The binder covers a surface of a YCII-related domain-containing protein from Actinomycetes, made up of an acidic helix with exposed leucines, a neighbouring hydrophobic patch and a glycine-rich loop.

Target sequence: MGQYIIAFNDEWVQPHTDEELLAKDEAVSAVVQEMHDAGIWVFGNGGIDASTLVCSVVAEDGAPVFSDGPYVETKEHLGGFCVIDVPDDEAARDWAGRVAVALDWPQEVHRFPPSPSEQARQRLEAAHSGTTTHVQEK

Starting binder, a 75-residue minibinder: MSAEARARLRRLVRKSSADIDALTDEELVELIALYREAAADGMSPALAILYRSIRERISRRARRRGSRVLERALR

Co-folded model of the target and the binder:
Amino acid sequence: MGQYIIAFNDEWVQPHTDEELLAKDEAVSAVVQEMHDAGIWVFGNGGIDASTLVCSVVAEDGAPVFSDGPYVETKEHLGGFCVIDVPDDEAARDWAGRVAVALDWPQEVHRFPPSPSEQARQRLEAAHSGTTTHVQEK
Amino acid sequence: MSAEARARLRRLVRKSSADIDALTDEELVELIALYREAAADGMSPALAILYRSIRERISRRARRRGSRVLERALR
């Protein structure tokens, strides 16, 4: 199992009619419902753009310094994302494909590294399997 | 959100897209409430983009008509 982010930038979204957006909402909501039913949904939300910006913040001498605008001006901006917990890259790719088809706009997929707790569990399971096999040979 | 509430949301969106002045203030307040209900369930990016446009249209209408009911609902 691993966590993956499926994300898009606001600039990748072409103009749509209201009716097209309603149809896309229905299609992507069905995909998200399947993610919930499969137990893989972690978190997600859409509709991020300049109007949703709360602040930027930097550390200065160990304290936060806030500004109302973006940290820097860029060409592309986060538009939305979700995080899913799936067995491997192929599963993440398949789910992201279904999201991209439902919305009819591009998505990018990144893998998060396993959490420290997950890494510790994997090391413990590997040690148990190796110990069991070695004992059987004796 | 129920299937009936989602169908109602879709109908109000279509009506507002055709002509926002064809809707009553009560219907626009209902549209805002249905959007908030949908947002509580996890907002799709398509619905979020759509509502942003509709919210702007409702805000302009509230200013044109001096509607305190719509102004409060938008908060």

Binder helices 1 and 3 lie against the target helix bearing D18, L21, L22 and D25, while the start of helix 3 reaches target F8, L103 and W105. All structures and binding effects described here are computed predictions, with no experimental measurement behind them. Swaps always refer to the binder, and each is compared with the working design, the best so far.

## Design 1: P45D

P45D ranks worse than the starting binder. At the head of helix 3, proline rests against target F8, G46, L103 and W105. Aspartate keeps F8 and W105 and hydrogen-bonds to the target G47 backbone, but brings its charge near target D10. Repulsion and lost nonpolar contact probably outweigh the new bond.

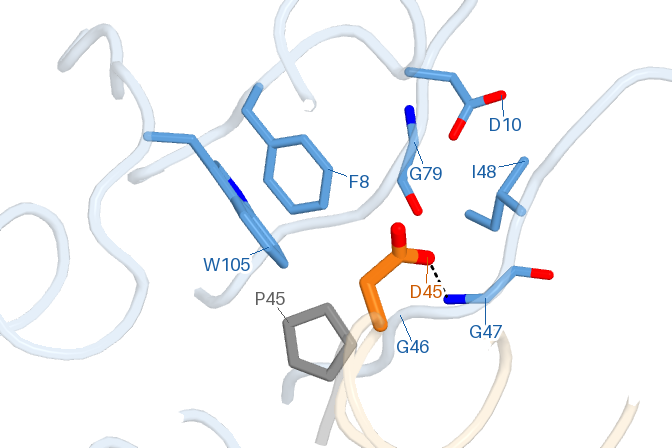
P45D near target F8, D10, G47 and W105, with the old side chain gray, the new one orange and target residues blue. The close-ups each come from a single predicted structure, whose polar contacts are dashed; a bond that most other predictions lack is treated as absent in the text.

## Design 2: A46L

A46L is expected to hurt binding. The helix 3 alanine sits against target L21, K24 and D25, and leucine extends to L103 and W105 as well. However, binder P45 loses target F8 and L103, and binder M43 loses its backbone hydrogen bond to target G46. The added bulk seems to displace its neighbours.

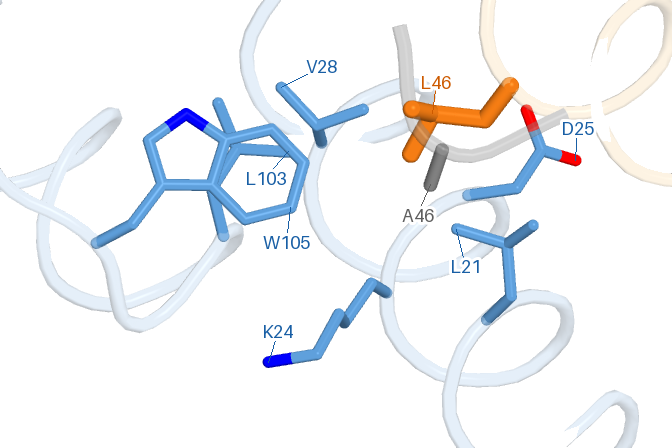
A46L among target L21, K24, D25, L103 and W105.

## Design 3: M43P

M43P ranks better and becomes the working design. The contacts do not explain why: this loop position gives up its backbone bond to target G46 and only grazes N45 and G46, while packing on target L103, W105 and D49 thins. Proline may stiffen the loop leading into helix 3.

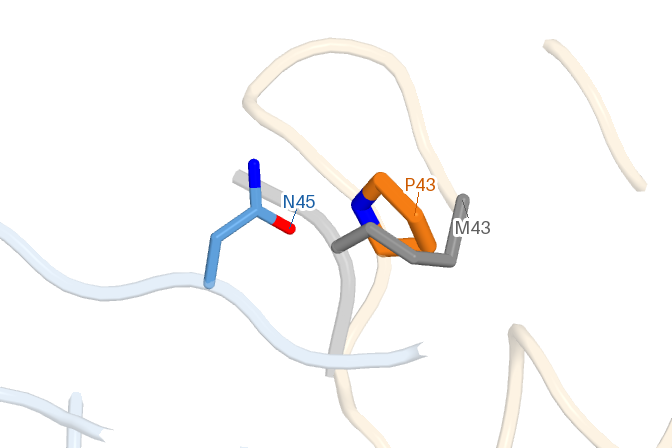
M43P beside target N45.

## Design 4: A48I

A48I leaves the ranking essentially unchanged and is not kept. Alanine on helix 3 hardly reaches target G47, whereas isoleucine packs against it. Glycine offers no side chain to bury, which may be why the contact adds little.

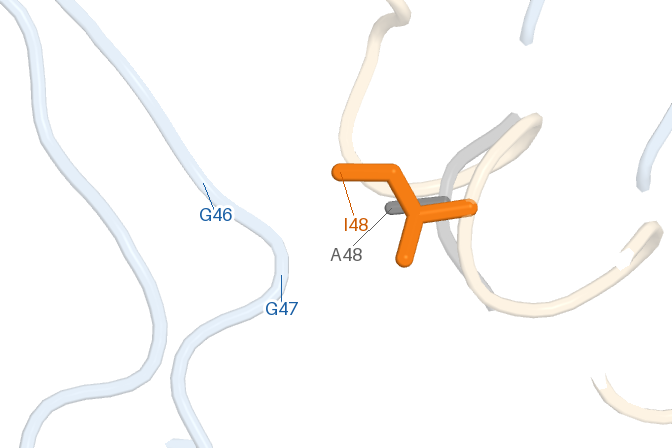
A48I beside target G46 and G47.

## Design 5: I49A+S53R

I49A+S53R ranks about level with the working design, which stays in place. Both swaps lie on helix 3. Alanine still touches target L21, as isoleucine did. Serine only brushed target D18, while arginine forms a salt bridge with it and hydrogen-bonds to the target H16 backbone. The swaps could each be neutral or could offset one another.

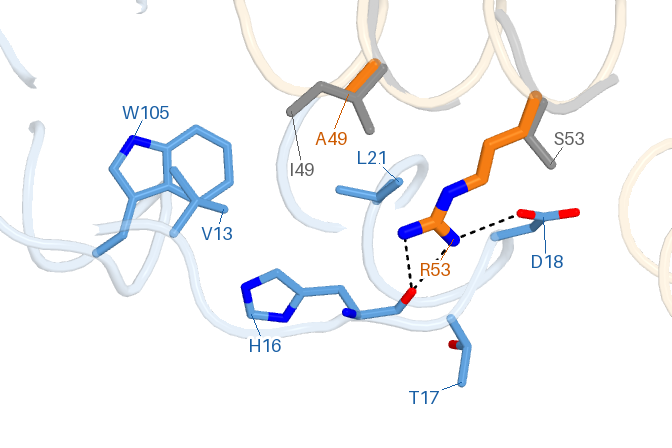
I49A+S53R with target H16, D18, L21 and W105.

## Design 6: S17M+S53R

S17M+S53R is expected to help, and both swaps are carried forward. On helix 1, methionine trades serine's hydrogen bond to target D18 for packing along D18 and E19. Binder R53 again engages target H16 and D18. Elsewhere, binder R10 takes over from R6 in pairing with target D25, and binder P45 regains target L103. Wider coverage of the acidic helix may explain the gain, but neither swap can be credited alone.

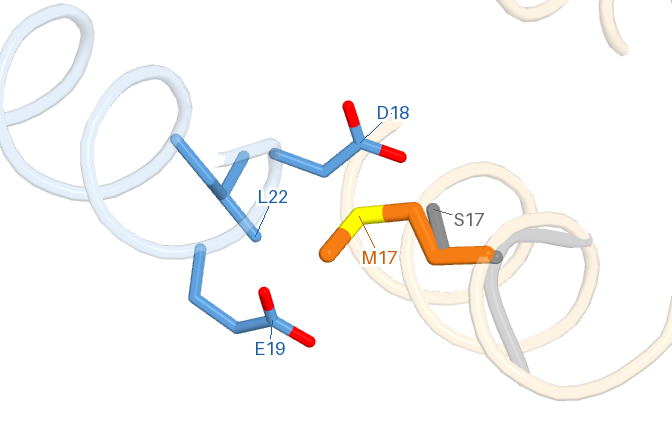
S17M by target D18, E19 and L22, with the old binder laid onto the new pose.

## Design 7: L47V

With L47V, the design ranks worse. Both side chains pack on target D25 from helix 3, but binder R10 loses its salt bridge to that aspartate. This loss may contribute, as may valine's weaker preference for helices.

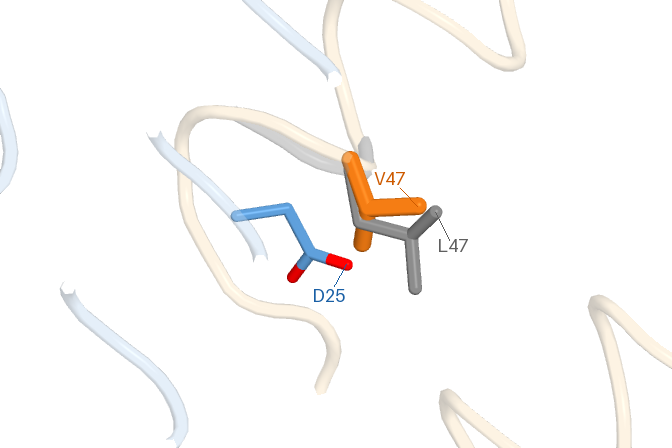
L47V against target D25.

## Design 8: R53N

R53N makes no appreciable difference to the ranking, so arginine stays. Asparagine replaces the salt bridge to target D18 with a hydrogen bond and no longer reaches the target H16 backbone. A neutral polar partner for D18 appears sufficient here.

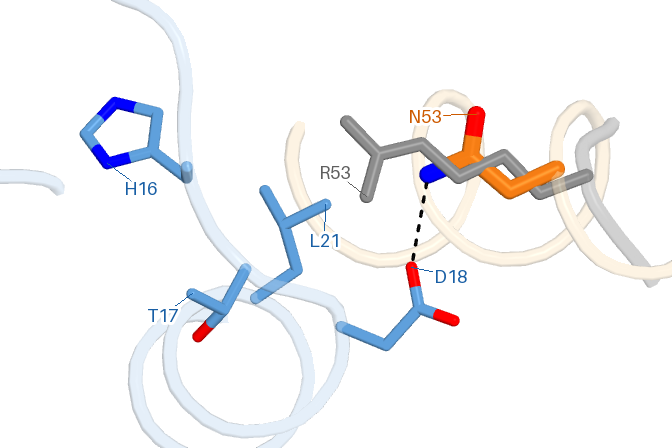
R53N near target H16, T17, D18 and L21.

## Design 9: S44H

S44H is expected to hurt. Histidine preserves this loop residue's hydrogen bond to target D25, but binder P43 shifts onto target W41, G44 and N45. The backbone bond from P43 to target G46, present in the working design, is lost, as is binder P45's packing on G46. Serine's small size probably lets the loop seat closely.

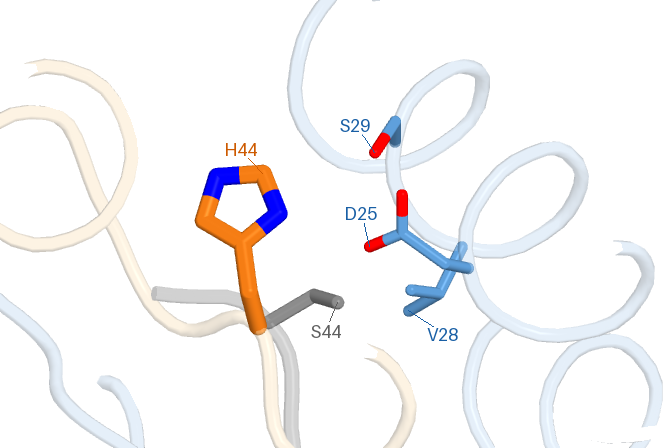
S44H beside target D25, V28 and S29.

## Design 10: L47F

L47F ranks about the same, and leucine is retained. Phenylalanine packs on target D25 just as leucine does. Given the valine result, this position seems to accept a larger side chain more readily than a short one branched next to the backbone.

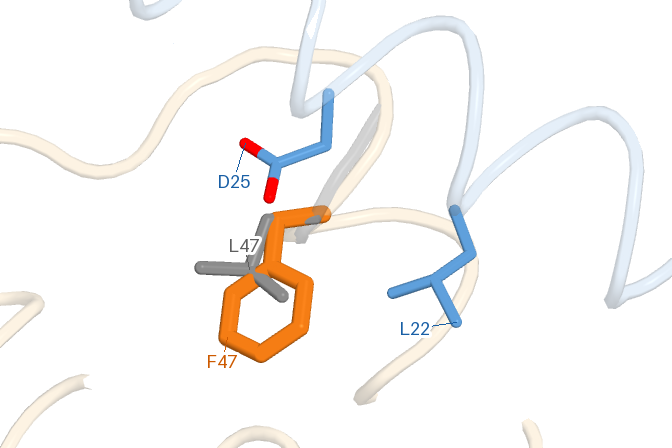
L47F near target L22 and D25.

## Design 11: A46V

A46V ranks far worse. Valine adds target W105 to alanine's contacts with L21, K24 and D25. Yet binder M17 loses target E19, binder I49 loses target L21, and the backbone bond to target G46 disappears. Branching so close to the helix backbone likely wedges the surfaces apart.

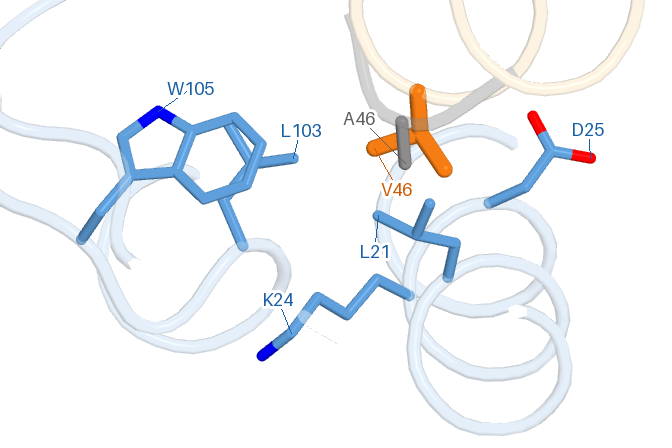
A46V among target L21, K24, D25, L103 and W105.

## Design 12: A46G

A46G is also expected to hurt. Without alanine's methyl group, the position only skims target L21, D25, L103 and W105. Glycine probably leaves a gap and may loosen the helix, so this site appears sensitive to too little volume as well as too much.

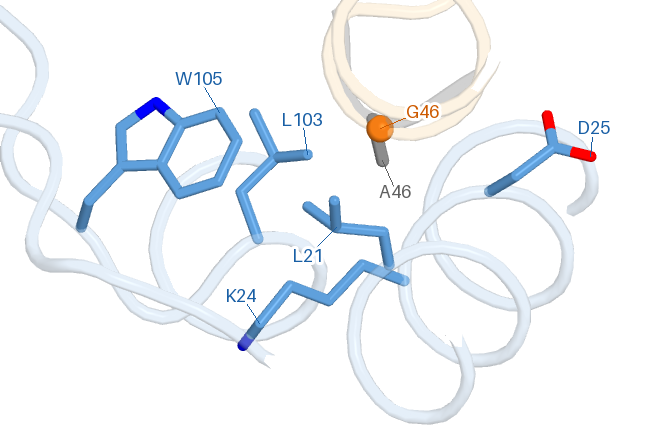
A46G facing target L21, K24, D25, L103 and W105.

## Design 13: R14A

The ranking holds steady with R14A, which is not adopted. Arginine on helix 1 packs on target L22 and pairs with E26, whereas alanine scarcely touches L22. The salt bridge may be dispensable because binder R10 also pairs with target E26 in the working design.

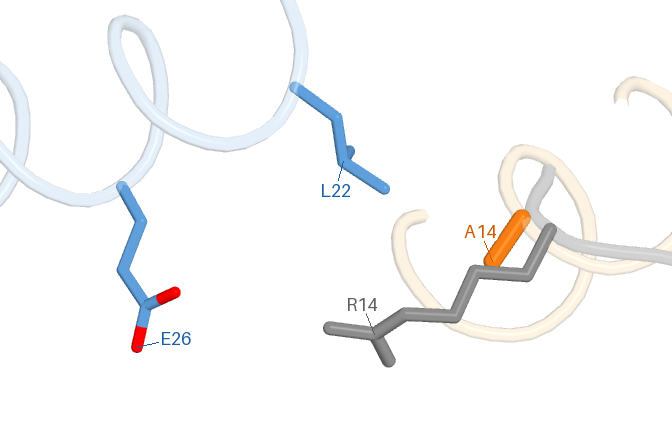
R14A near target L22 and E26.

## Design 14: R10Q+M17Q

R10Q+M17Q ranks worse. Binder Q10 packs on target L22 but lacks arginine's salt bridges to D25 and E26, and binder Q17 keeps target D18 but not E19. Binder R6 steps in at target D25, while the backbone bond to target G46 and binder P45's contact with target L103 are lost. Reduced charge pairing, reduced packing or both could be responsible.

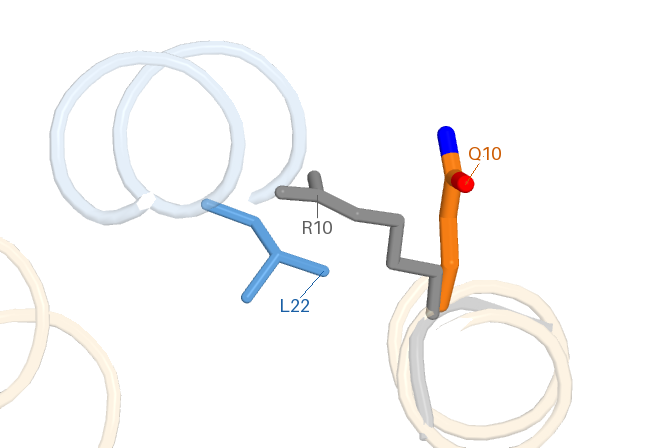
R10Q by target L22, with the old binder laid onto the new pose.

## Design 15: M17T+A46K

M17T+A46K is expected to hurt greatly. The complex cannot be modelled with confidence, so no new contacts can be assigned. A long, charged lysine in alanine's tight site beside target K24 is a plausible cause, though replacing methionine at target D18 and E19 may also contribute.

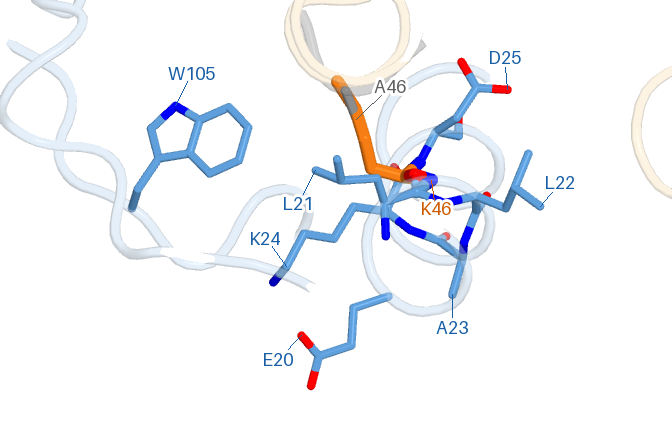
A46K with target L21, K24, D25 and W105.

## Design 16: V13L

V13L ranks better and is kept. Valine and leucine each make only glancing contact with target L22, so the contacts offer no clear explanation. Leucine's stronger helical preference may steady helix 1.

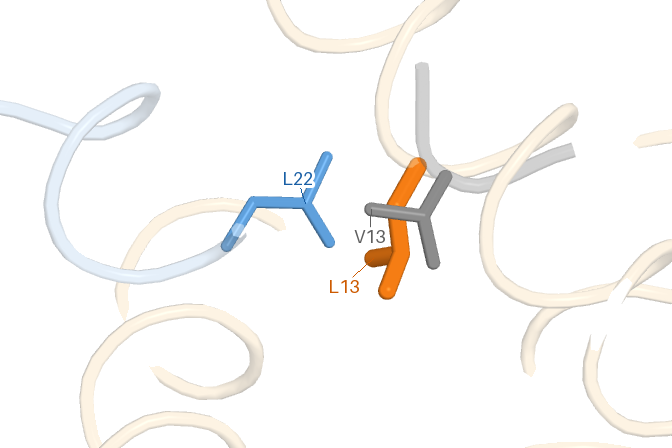
V13L near target L22.

## Final design

Design 16 is the best overall, carrying V13L+S17M+M43P+S53R. It ranks far better than the starting binder, and its interface is predicted with confidence.

Final sequence: MSAEARARLRRLLRKSMADIDALTDEELVELIALYREAAADGPSPALAILYRRIRERISRRARRRGSRVLERALR

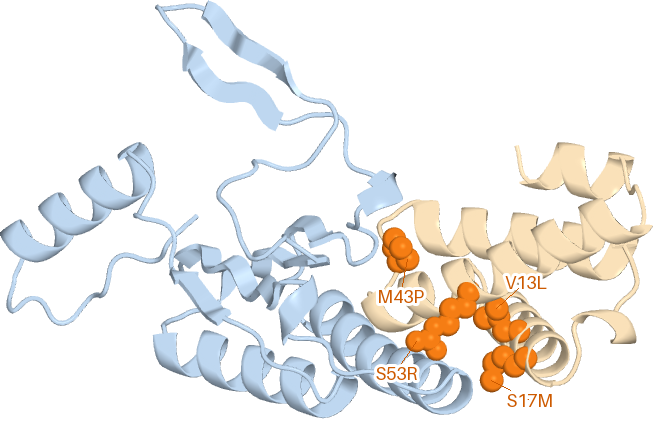
The final complex, with the target pale blue, the binder pale orange and side chains that differ from the start as orange spheres.

## What the predictions favor

The predictions favor a close fit where the binder loop enters helix 3. Binder S44 supplies a small hydrogen-bonding partner for target D25, P45 covers target F8, L103 and W105, and A46 fits against target L21, K24 and D25. Proline is preferred to methionine at binder position 43, with its backbone meeting target G46.

Along the target helix, the favored binder combines nonpolar packing with polar partners for the acids. Binder L50 covers target L21 and L22, and M17 lies along target D18, E19 and L22. Leucine suits binder position 13, and leucine or phenylalanine suits 47. Binder R10 pairs with target D25, R52 with target D49, and R53 and R57 with target D18. Not every salt bridge seems necessary, since binder position 14 tolerates alanine and 53 tolerates asparagine.

The changes to avoid are a negative charge at binder position 45, histidine's bulk at 44, valine at 47, glutamine at both 10 and 17, and above all a departure from alanine at 46, where both larger and smaller residues are predicted to weaken binding.